Design review of a minibinder against an archaeal putative zinc ribbon protein

The target was a putative zinc ribbon domain-containing protein from Archaea, or possibly one domain of it.

Target sequence: MVDCESCGMPMEKLGDFGGGKMENRFCVHCCDGEGNLKSREEVRSGMARFMMSPEGETMLGRKIESIEEAEKLAEAHMSNMPAWKD

Starting binder sequence: GKILEEAEKELEKAESLEEIARVFRKVFRRFREILEKMGKPLNVPPFPFSGLYKQIRKRGKVSEEEIAELKQMLRGLIKIAKREEEKEKAQ

Co-folded model of the target and the binder:
Amino acid sequence: MVDCESCGMPMEKLGDFGGGKMENRFCVHCCDGEGNLKSREEVRSGMARFMMSPEGETMLGRKIESIEEAEKLAEAHMSNMPAWKD
Amino acid sequence: GKILEEAEKELEKAESLEEIARVFRKVFRRFREILEKMGKPLNVPPFPFSGLYKQIRKRGKVSEEEIAELKQMLRGLIKIAKREEEKEKAQ
Repeated sequence: MVDCESCGMPMEKLGDFGGGKMENRFCVHCCDGEGNLKSREEVRSGMARFMMSPEGETMLGRKIESIEEAEKLAEAHMSNMPAWKD
Repeated sequence: GKILEEAEKELEKAESLEEIARVFRKVFRRFREILEKMGKPLNVPPFPFSGLYKQIRKRGKVSEEEIAELKQMLRGLIKIAKREEEKEKAQ
């Protein structure tokens, strides 16, 4: 089991890996349909929308009221990942 | 189901980053299994949990507040997984 280098998602089964390729460093959520890593902006936007979803509210224990706040939190998370850290 | 209920009990007893990470992986693996049975893509990545976890690992020490925050996020994941498990049974 390895962690996605873009978002931290655990990857174990073929369907977890971008493009269905177990050598991929990135998970299906962070890759396009061909297994290539999405842009930083695309990953951040997707993560922010998840954080604002009912599921994200449940995980965070609070409701995020604005997309600007959600993108700020997503950026903070991403800055800790190998693919995106500065 | 039994896996998620056991994970929840383990979580409430967990006091270390290592114990929390073990529970996280158990819950995530089970959640993925449930979604696969329903023919659904993995739609709930643990982004906020992973970021805080990585930050703590790099720093090399953890506070009680950070442990509580990680546990809250994981309680949320367990709740989501239980909801999906109930939906899978209803199908």

All structures and outcomes described here were computed, and none was checked by experiment.

The first mutant changed S to E at position 50 and G to I at position 51, in the binder's third helix. S50 had rested on the target's G8 and hydrogen-bonded to its backbone, while the backbone of G51 had hydrogen-bonded to the target's H77 and N80. The pair was a predicted loss and was dropped. No reliable bound arrangement emerged. The helix probably lay too close to the target for one or both larger side chains.

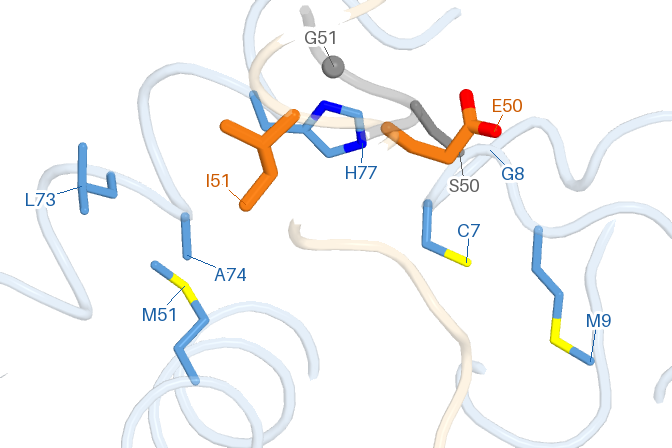
S to E at position 50 and G to I at position 51, with old side chains gray, new ones orange and target residues, including G8 and H77, blue. Here and below, any dashes link polar atoms that lie close in one sampled model; a bond that most other predictions lack is treated as absent in the text.

The next mutant changed F to E at position 28, in the second helix, where the ring had lain against the target's P10. It was a poorer predicted binder and could not be placed on the target with confidence. Aromatic rings stack well on proline, and a charged carboxylate was probably a poor substitute.

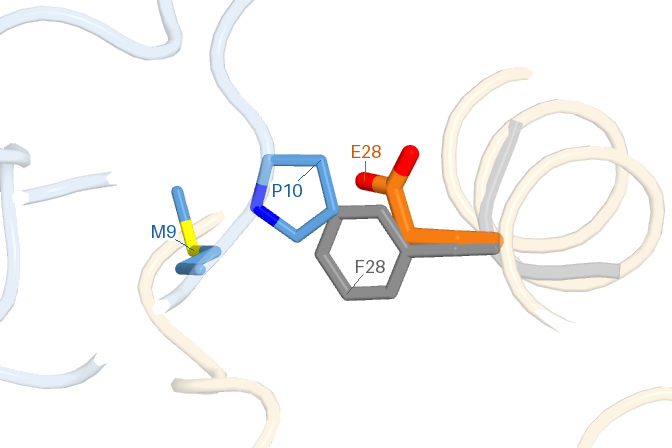
F to E at position 28, overlaid on the earlier design's pose beside target M9 and P10.

V to M at position 44 was tried with P to N at position 48. V44, in the binder's loop, had touched the target's F50 and E55, and P48, in the third helix, had touched its L60. The swaps were predicted to diminish binding, and no dependable complex was obtained. Methionine may have been too long, or asparagine too polar beside a leucine, but the effects could not be separated.

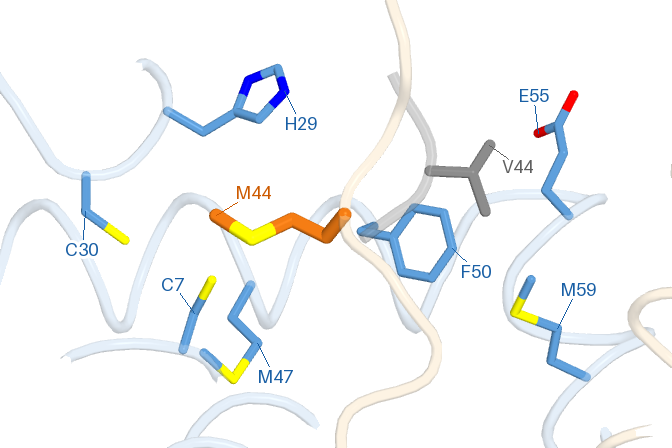
V to M at position 44, with target residues including F50, E55 and M59.

A to E at position 68 altered a fourth-helix residue with no consistent contact with the target. Predicted binding was essentially unchanged, so the starting design remained the running best. The glutamate found no lasting partner either, which probably explained why the added charge was tolerated.

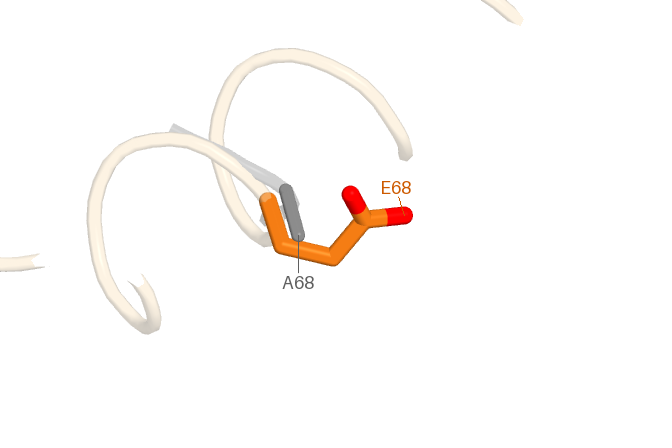
A to E at position 68, with no target residue near enough to be drawn.

Another mutant combined F to S at position 28 with R to G at position 83. F28 had covered the target's P10, while R83, in the fourth helix, had only grazed its T58. The combination was expected to hurt binding and left the binder's placement uncertain. This fitted a need for a ring at position 28, although glycine could also have loosened the fourth helix.

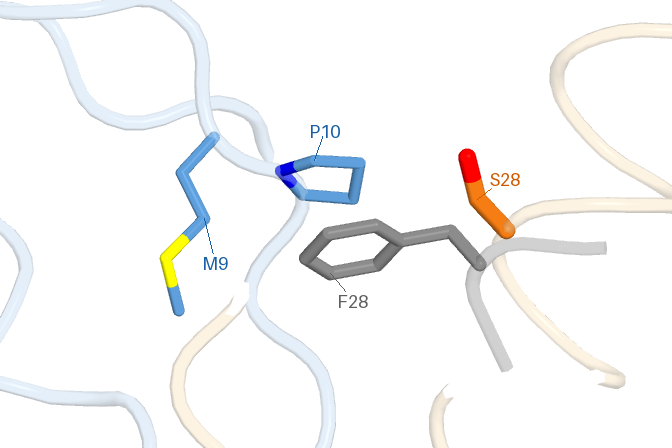
F to S at position 28, beside target M9 and P10.

P to R at position 45 came with S to A at position 50. P45, in the loop, had leaned on the target's F50, and S50 had hydrogen-bonded to the backbone of its G8. The result was a large predicted gain, and this mutant became the running best. R45 stretched across the target's H29, M47 and F50, while A50 still touched G8 without the hydrogen bond. The binder's P46 picked up target G8, and its F47 gained target A74 but lost its contact with C7 and its backbone hydrogen bond to H77. Arginine's long chain plausibly covered surface that proline could not reach, though neither swap was tested alone.

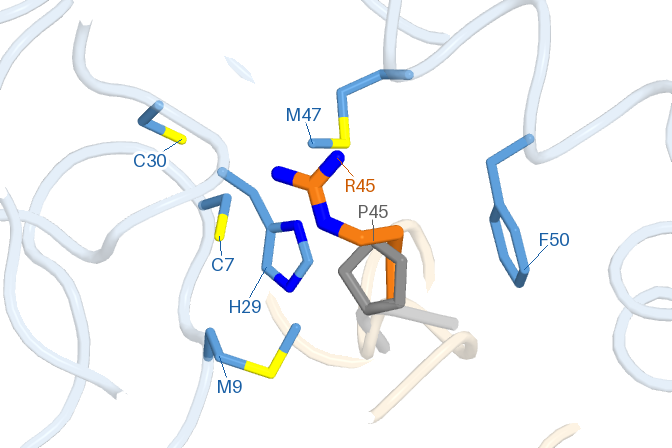
P to R at position 45, with target residues including H29, M47 and F50.

On that background, P to R at position 48 was paired with L to N at position 77. P48 had nestled among the target's M51, L60 and H77, and the binder's L77 had brushed target M59. This was a far poorer predicted binder, with no trustworthy bound position. As with asparagine earlier, a polar replacement for P48 may have suited that largely hydrophobic patch badly. Losing the leucine could also have disturbed the binder's own packing.

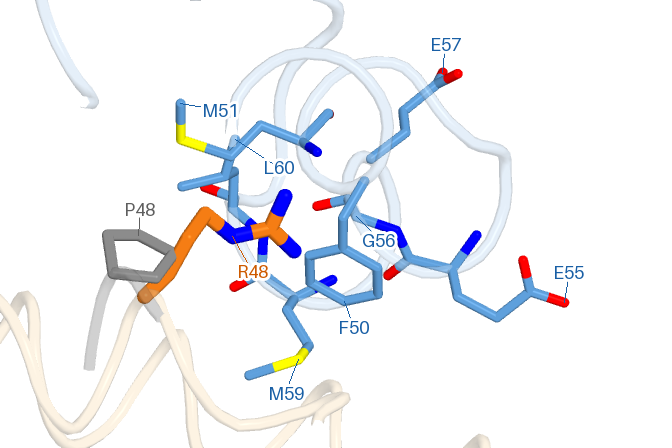
P to R at position 48, overlaid on the earlier design's pose near target M51, M59 and L60.

The following mutant changed R to K at position 29 and P to W at position 46. R29 had formed a salt bridge with the target's E12, and P46 had fitted against its G8 and M9. The pair was expected to reduce affinity and was set aside. K29 held no stable contact, and W46 only skimmed target M9 and P10. The binder's F47 gained contacts, but its R25 lost a salt bridge to target D3, and its F28 and R32 each lost a contact too. The bulky tryptophan may have been unable to settle where the compact proline had.

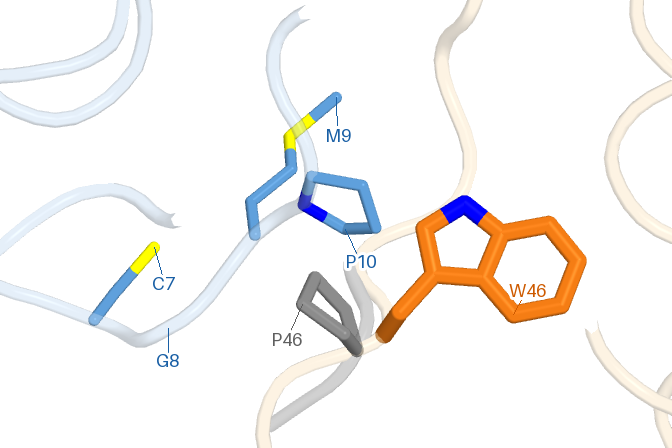
P to W at position 46, beside target C7, G8, M9 and P10.

Q to K at position 55 changed a third-helix residue that had rested against the target's N80. The swap was predicted to boost binding and joined the running best. K55 kept the same partner. Elsewhere, the binder's F47 regained target C7, while its F24 and A50 lost P10 and G8, respectively. A flexible side chain with a polar tip plausibly suited the neighboring asparagine, but the contacts did not explain lysine's advantage over glutamine.

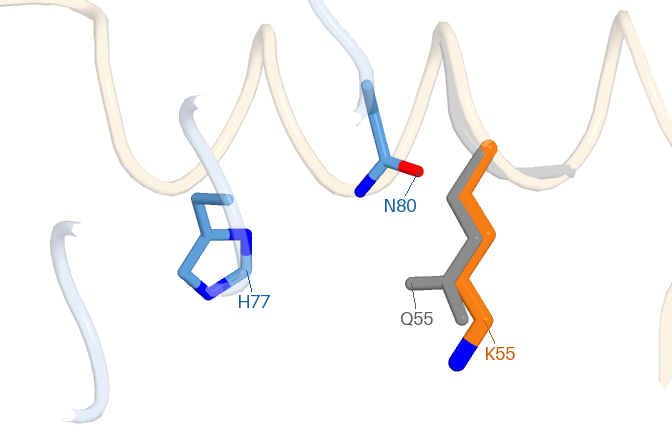
Q to K at position 55, beside target H77 and N80.

Next came R to Y at position 32 together with R to Y at position 45. R32, in the second helix, had made a salt bridge with the target's D16 and a hydrogen bond to the backbone of its P10. R45 had spanned target H29, M47 and F50. The mutant was a predicted loss. Y32 touched target M9 and hydrogen-bonded to D16, while Y45 kept M47 and F50 and exchanged H29 for C7 and G46. The new contacts apparently did not make up for the lost charge pair, the lost H29 contact, or both.

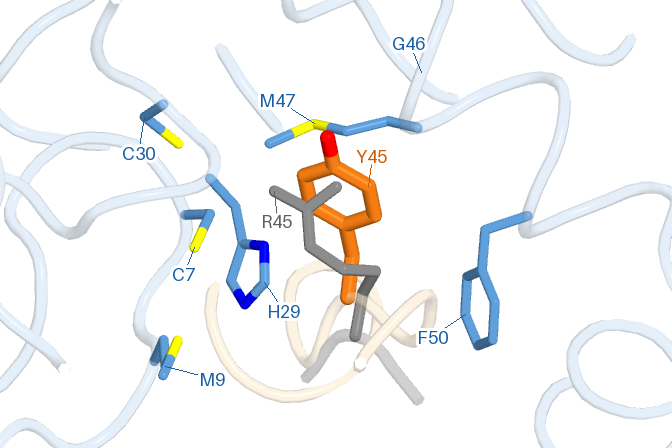
R to Y at position 45, with target residues including C7, H29, G46, M47 and F50.

F to W at position 28 replaced a ring that by then lay on the target's M9 and P10. It was expected to enhance affinity and was carried forward. W28 sat on P10 alone, the binder's F24 returned to that proline, and its R25 reached target M1, although R32 lost its hydrogen bond to P10. The broader ring probably covered the proline better, consistent with the predicted losses of the mutants carrying glutamate or serine here.

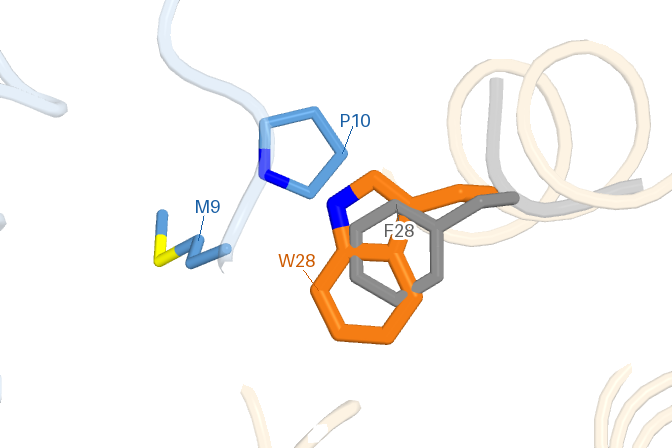
F to W at position 28, beside target M9 and P10.

I to V at position 34 shortened a second-helix residue that had no persistent partner on the target. The swap was predicted to be about neutral and was not kept. V34 likewise stayed out of the interface, and a new contact between the binder's N43 and target E55 made no evident difference.

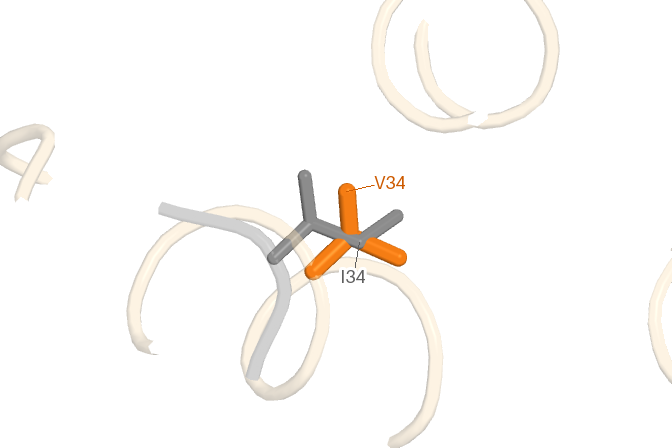
I to V at position 34, with no target residue within drawing range.

K to I at position 55 replaced the lysine lying against the target's N80. The predicted loss was large. I55 still touched N80, but the binder's R45 lost target M47, and its F47 lost C7 and M78, while its P46 and A50 gained P10 and G8, respectively. A branched, nonpolar residue may have suited this polar spot less well than glutamine or lysine, shifting the way the loop sat.

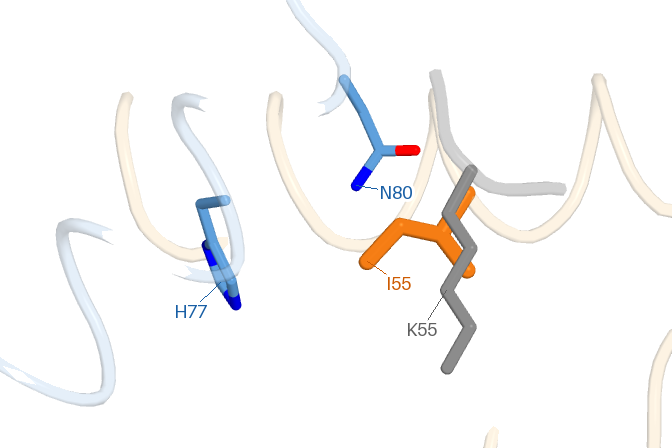
K to I at position 55, beside target H77 and N80.

R to H at position 32 altered the binder's salt-bridge partner for target D16. This mutant was a much poorer predicted binder than the running best. H32 made only a hydrogen bond to D16. The binder's R25 also lost its salt bridge to target D3, and its R45 and A50 came away from M47 and M81, respectively. Histidine is shorter than arginine and mostly uncharged. Together with the tyrosine mutant, this suggested that a neutral hydrogen bond could not replace the charge pair.

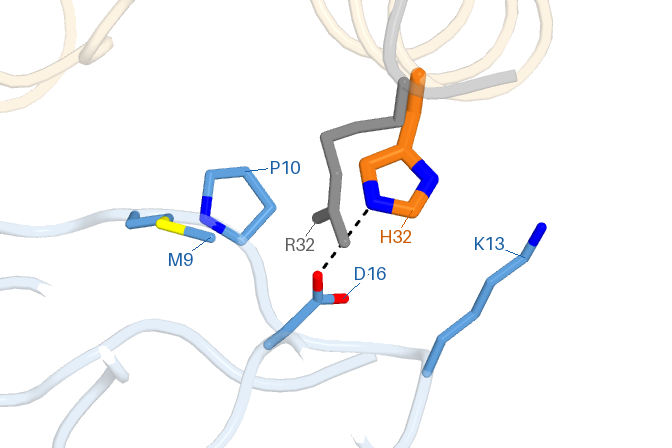
R to H at position 32, with target M9, P10, K13 and D16.

R to K at position 29 was then combined with N to R at position 43. R29 had paired with the target's E12, and N43, in the loop, had lightly touched its F50 and E55. The mutant was a better predicted binder and became the running best. K29 had no regular partner, R43 merely grazed F50, and the binder's P48 gained target H77. These contacts did not readily explain the gain. They did suggest that the E12 salt bridge was dispensable, making W46 the likelier cause of the earlier loss involving K29.

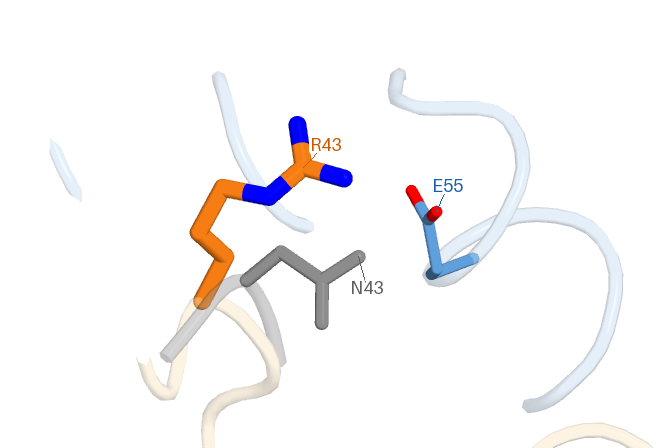
N to R at position 43, beside target E55.

Within the loop, V to L at position 44 was joined by P to R at position 46. V44 had pressed on the target's F50 and E55, and P46 on its C7, G8 and M9. The swaps were predicted to diminish binding sharply, and no convincing bound arrangement remained. Both added bulk where the fit was probably tight, and removing proline may also have relaxed the loop's shape.

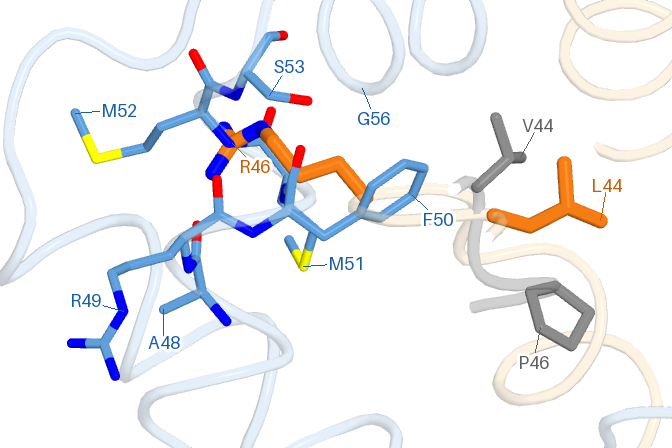
V to L at position 44 and P to R at position 46, overlaid on the earlier design's pose near target R49, F50 and M51.

L to A at position 42 trimmed a loop residue that had lain against the target's M9. It was expected to hurt binding and was not adopted. A42 made a backbone hydrogen bond to target H29 but no longer reached M9, and the binder's P46 lost G8. New contacts farther away, with target K13 and G61, apparently did not replace the hydrophobic pairing of leucine and methionine.

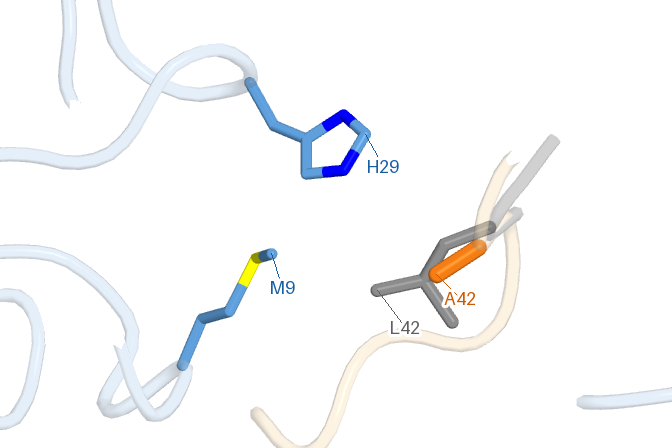
L to A at position 42, beside target M9 and H29.

V to I at position 44 added one carbon to the side chain touching the target's F50 and E55. The swap was a predicted loss. I44 kept both partners, the backbone of the binder's L42 hydrogen-bonded to target H29, and its Q72 met G61, so the contacts offered no clear cause. With methionine and leucine also appearing in losing mutants, a size limit at this position seemed plausible.

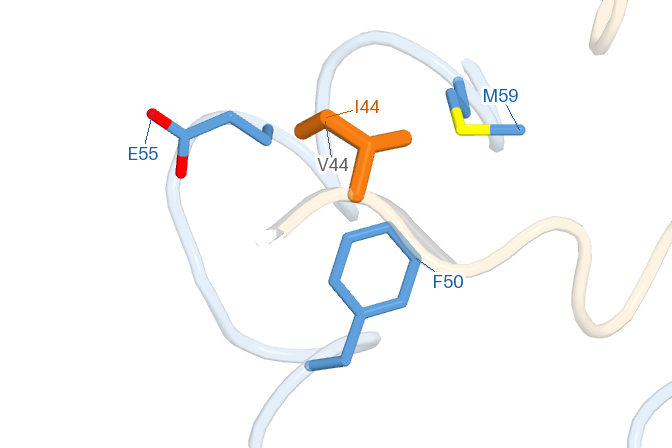
V to I at position 44, beside target F50, E55 and M59.

The best design overall carried F to W at position 28, R to K at position 29, N to R at position 43, P to R at position 45, S to A at position 50 and Q to K at position 55. It was a far better predicted binder than the start, with a confidently modelled interface.

Final binder sequence: GKILEEAEKELEKAESLEEIARVFRKVWKRFREILEKMGKPLRVRPFPFAGLYKKIRKRGKVSEEEIAELKQMLRGLIKIAKREEEKEKAQ

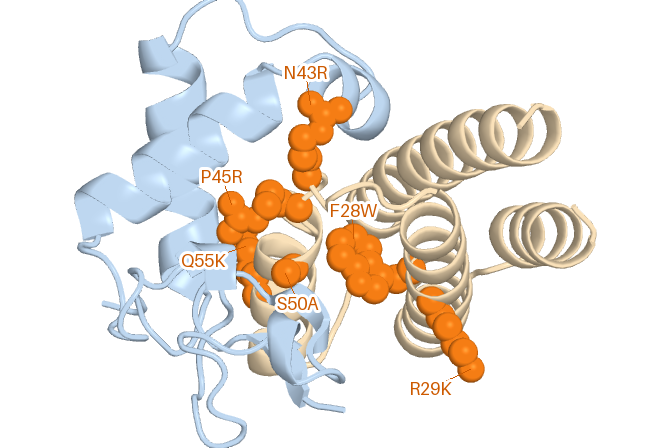
The whole final complex, with the target pale blue, the binder pale orange and the side chains that differ from the start as orange spheres.

The predictions favored a closely fitted loop running into the third helix. That meant leucine at binder position 42 against target M9, valine at 44 against F50 and E55, and prolines at 46 and 48, the first on C7 to M9 and the second on M51, L60 and H77. Between the prolines, the binder's F47 reached target C7, M47, A74, H77 and M78, though it was never varied. Arginine at 45, lying across target H29, M47 and F50, was favored jointly with alanine at 50. R43 and K29 were likewise supported only as a pair.

Around that center, the predictions preferred a large aromatic ring at binder position 28 over target P10, arginine at 32 opposite D16, and lysine at 55 beside N80. The salt bridge from the binder's E36 to target K13, and the packing of its K79 and I80 around target T58, also formed part of the interface but went untested.

The single swaps argued against acid at binder position 28, histidine at 32, alanine at 42, and isoleucine at 44 or 55. Less certainly, the paired swaps argued against replacing either proline or enlarging positions 50 and 51 together. Keeping a contact was not enough, since at 32, 44 and 55 a replacement met the same target residues and was still predicted to bind less well.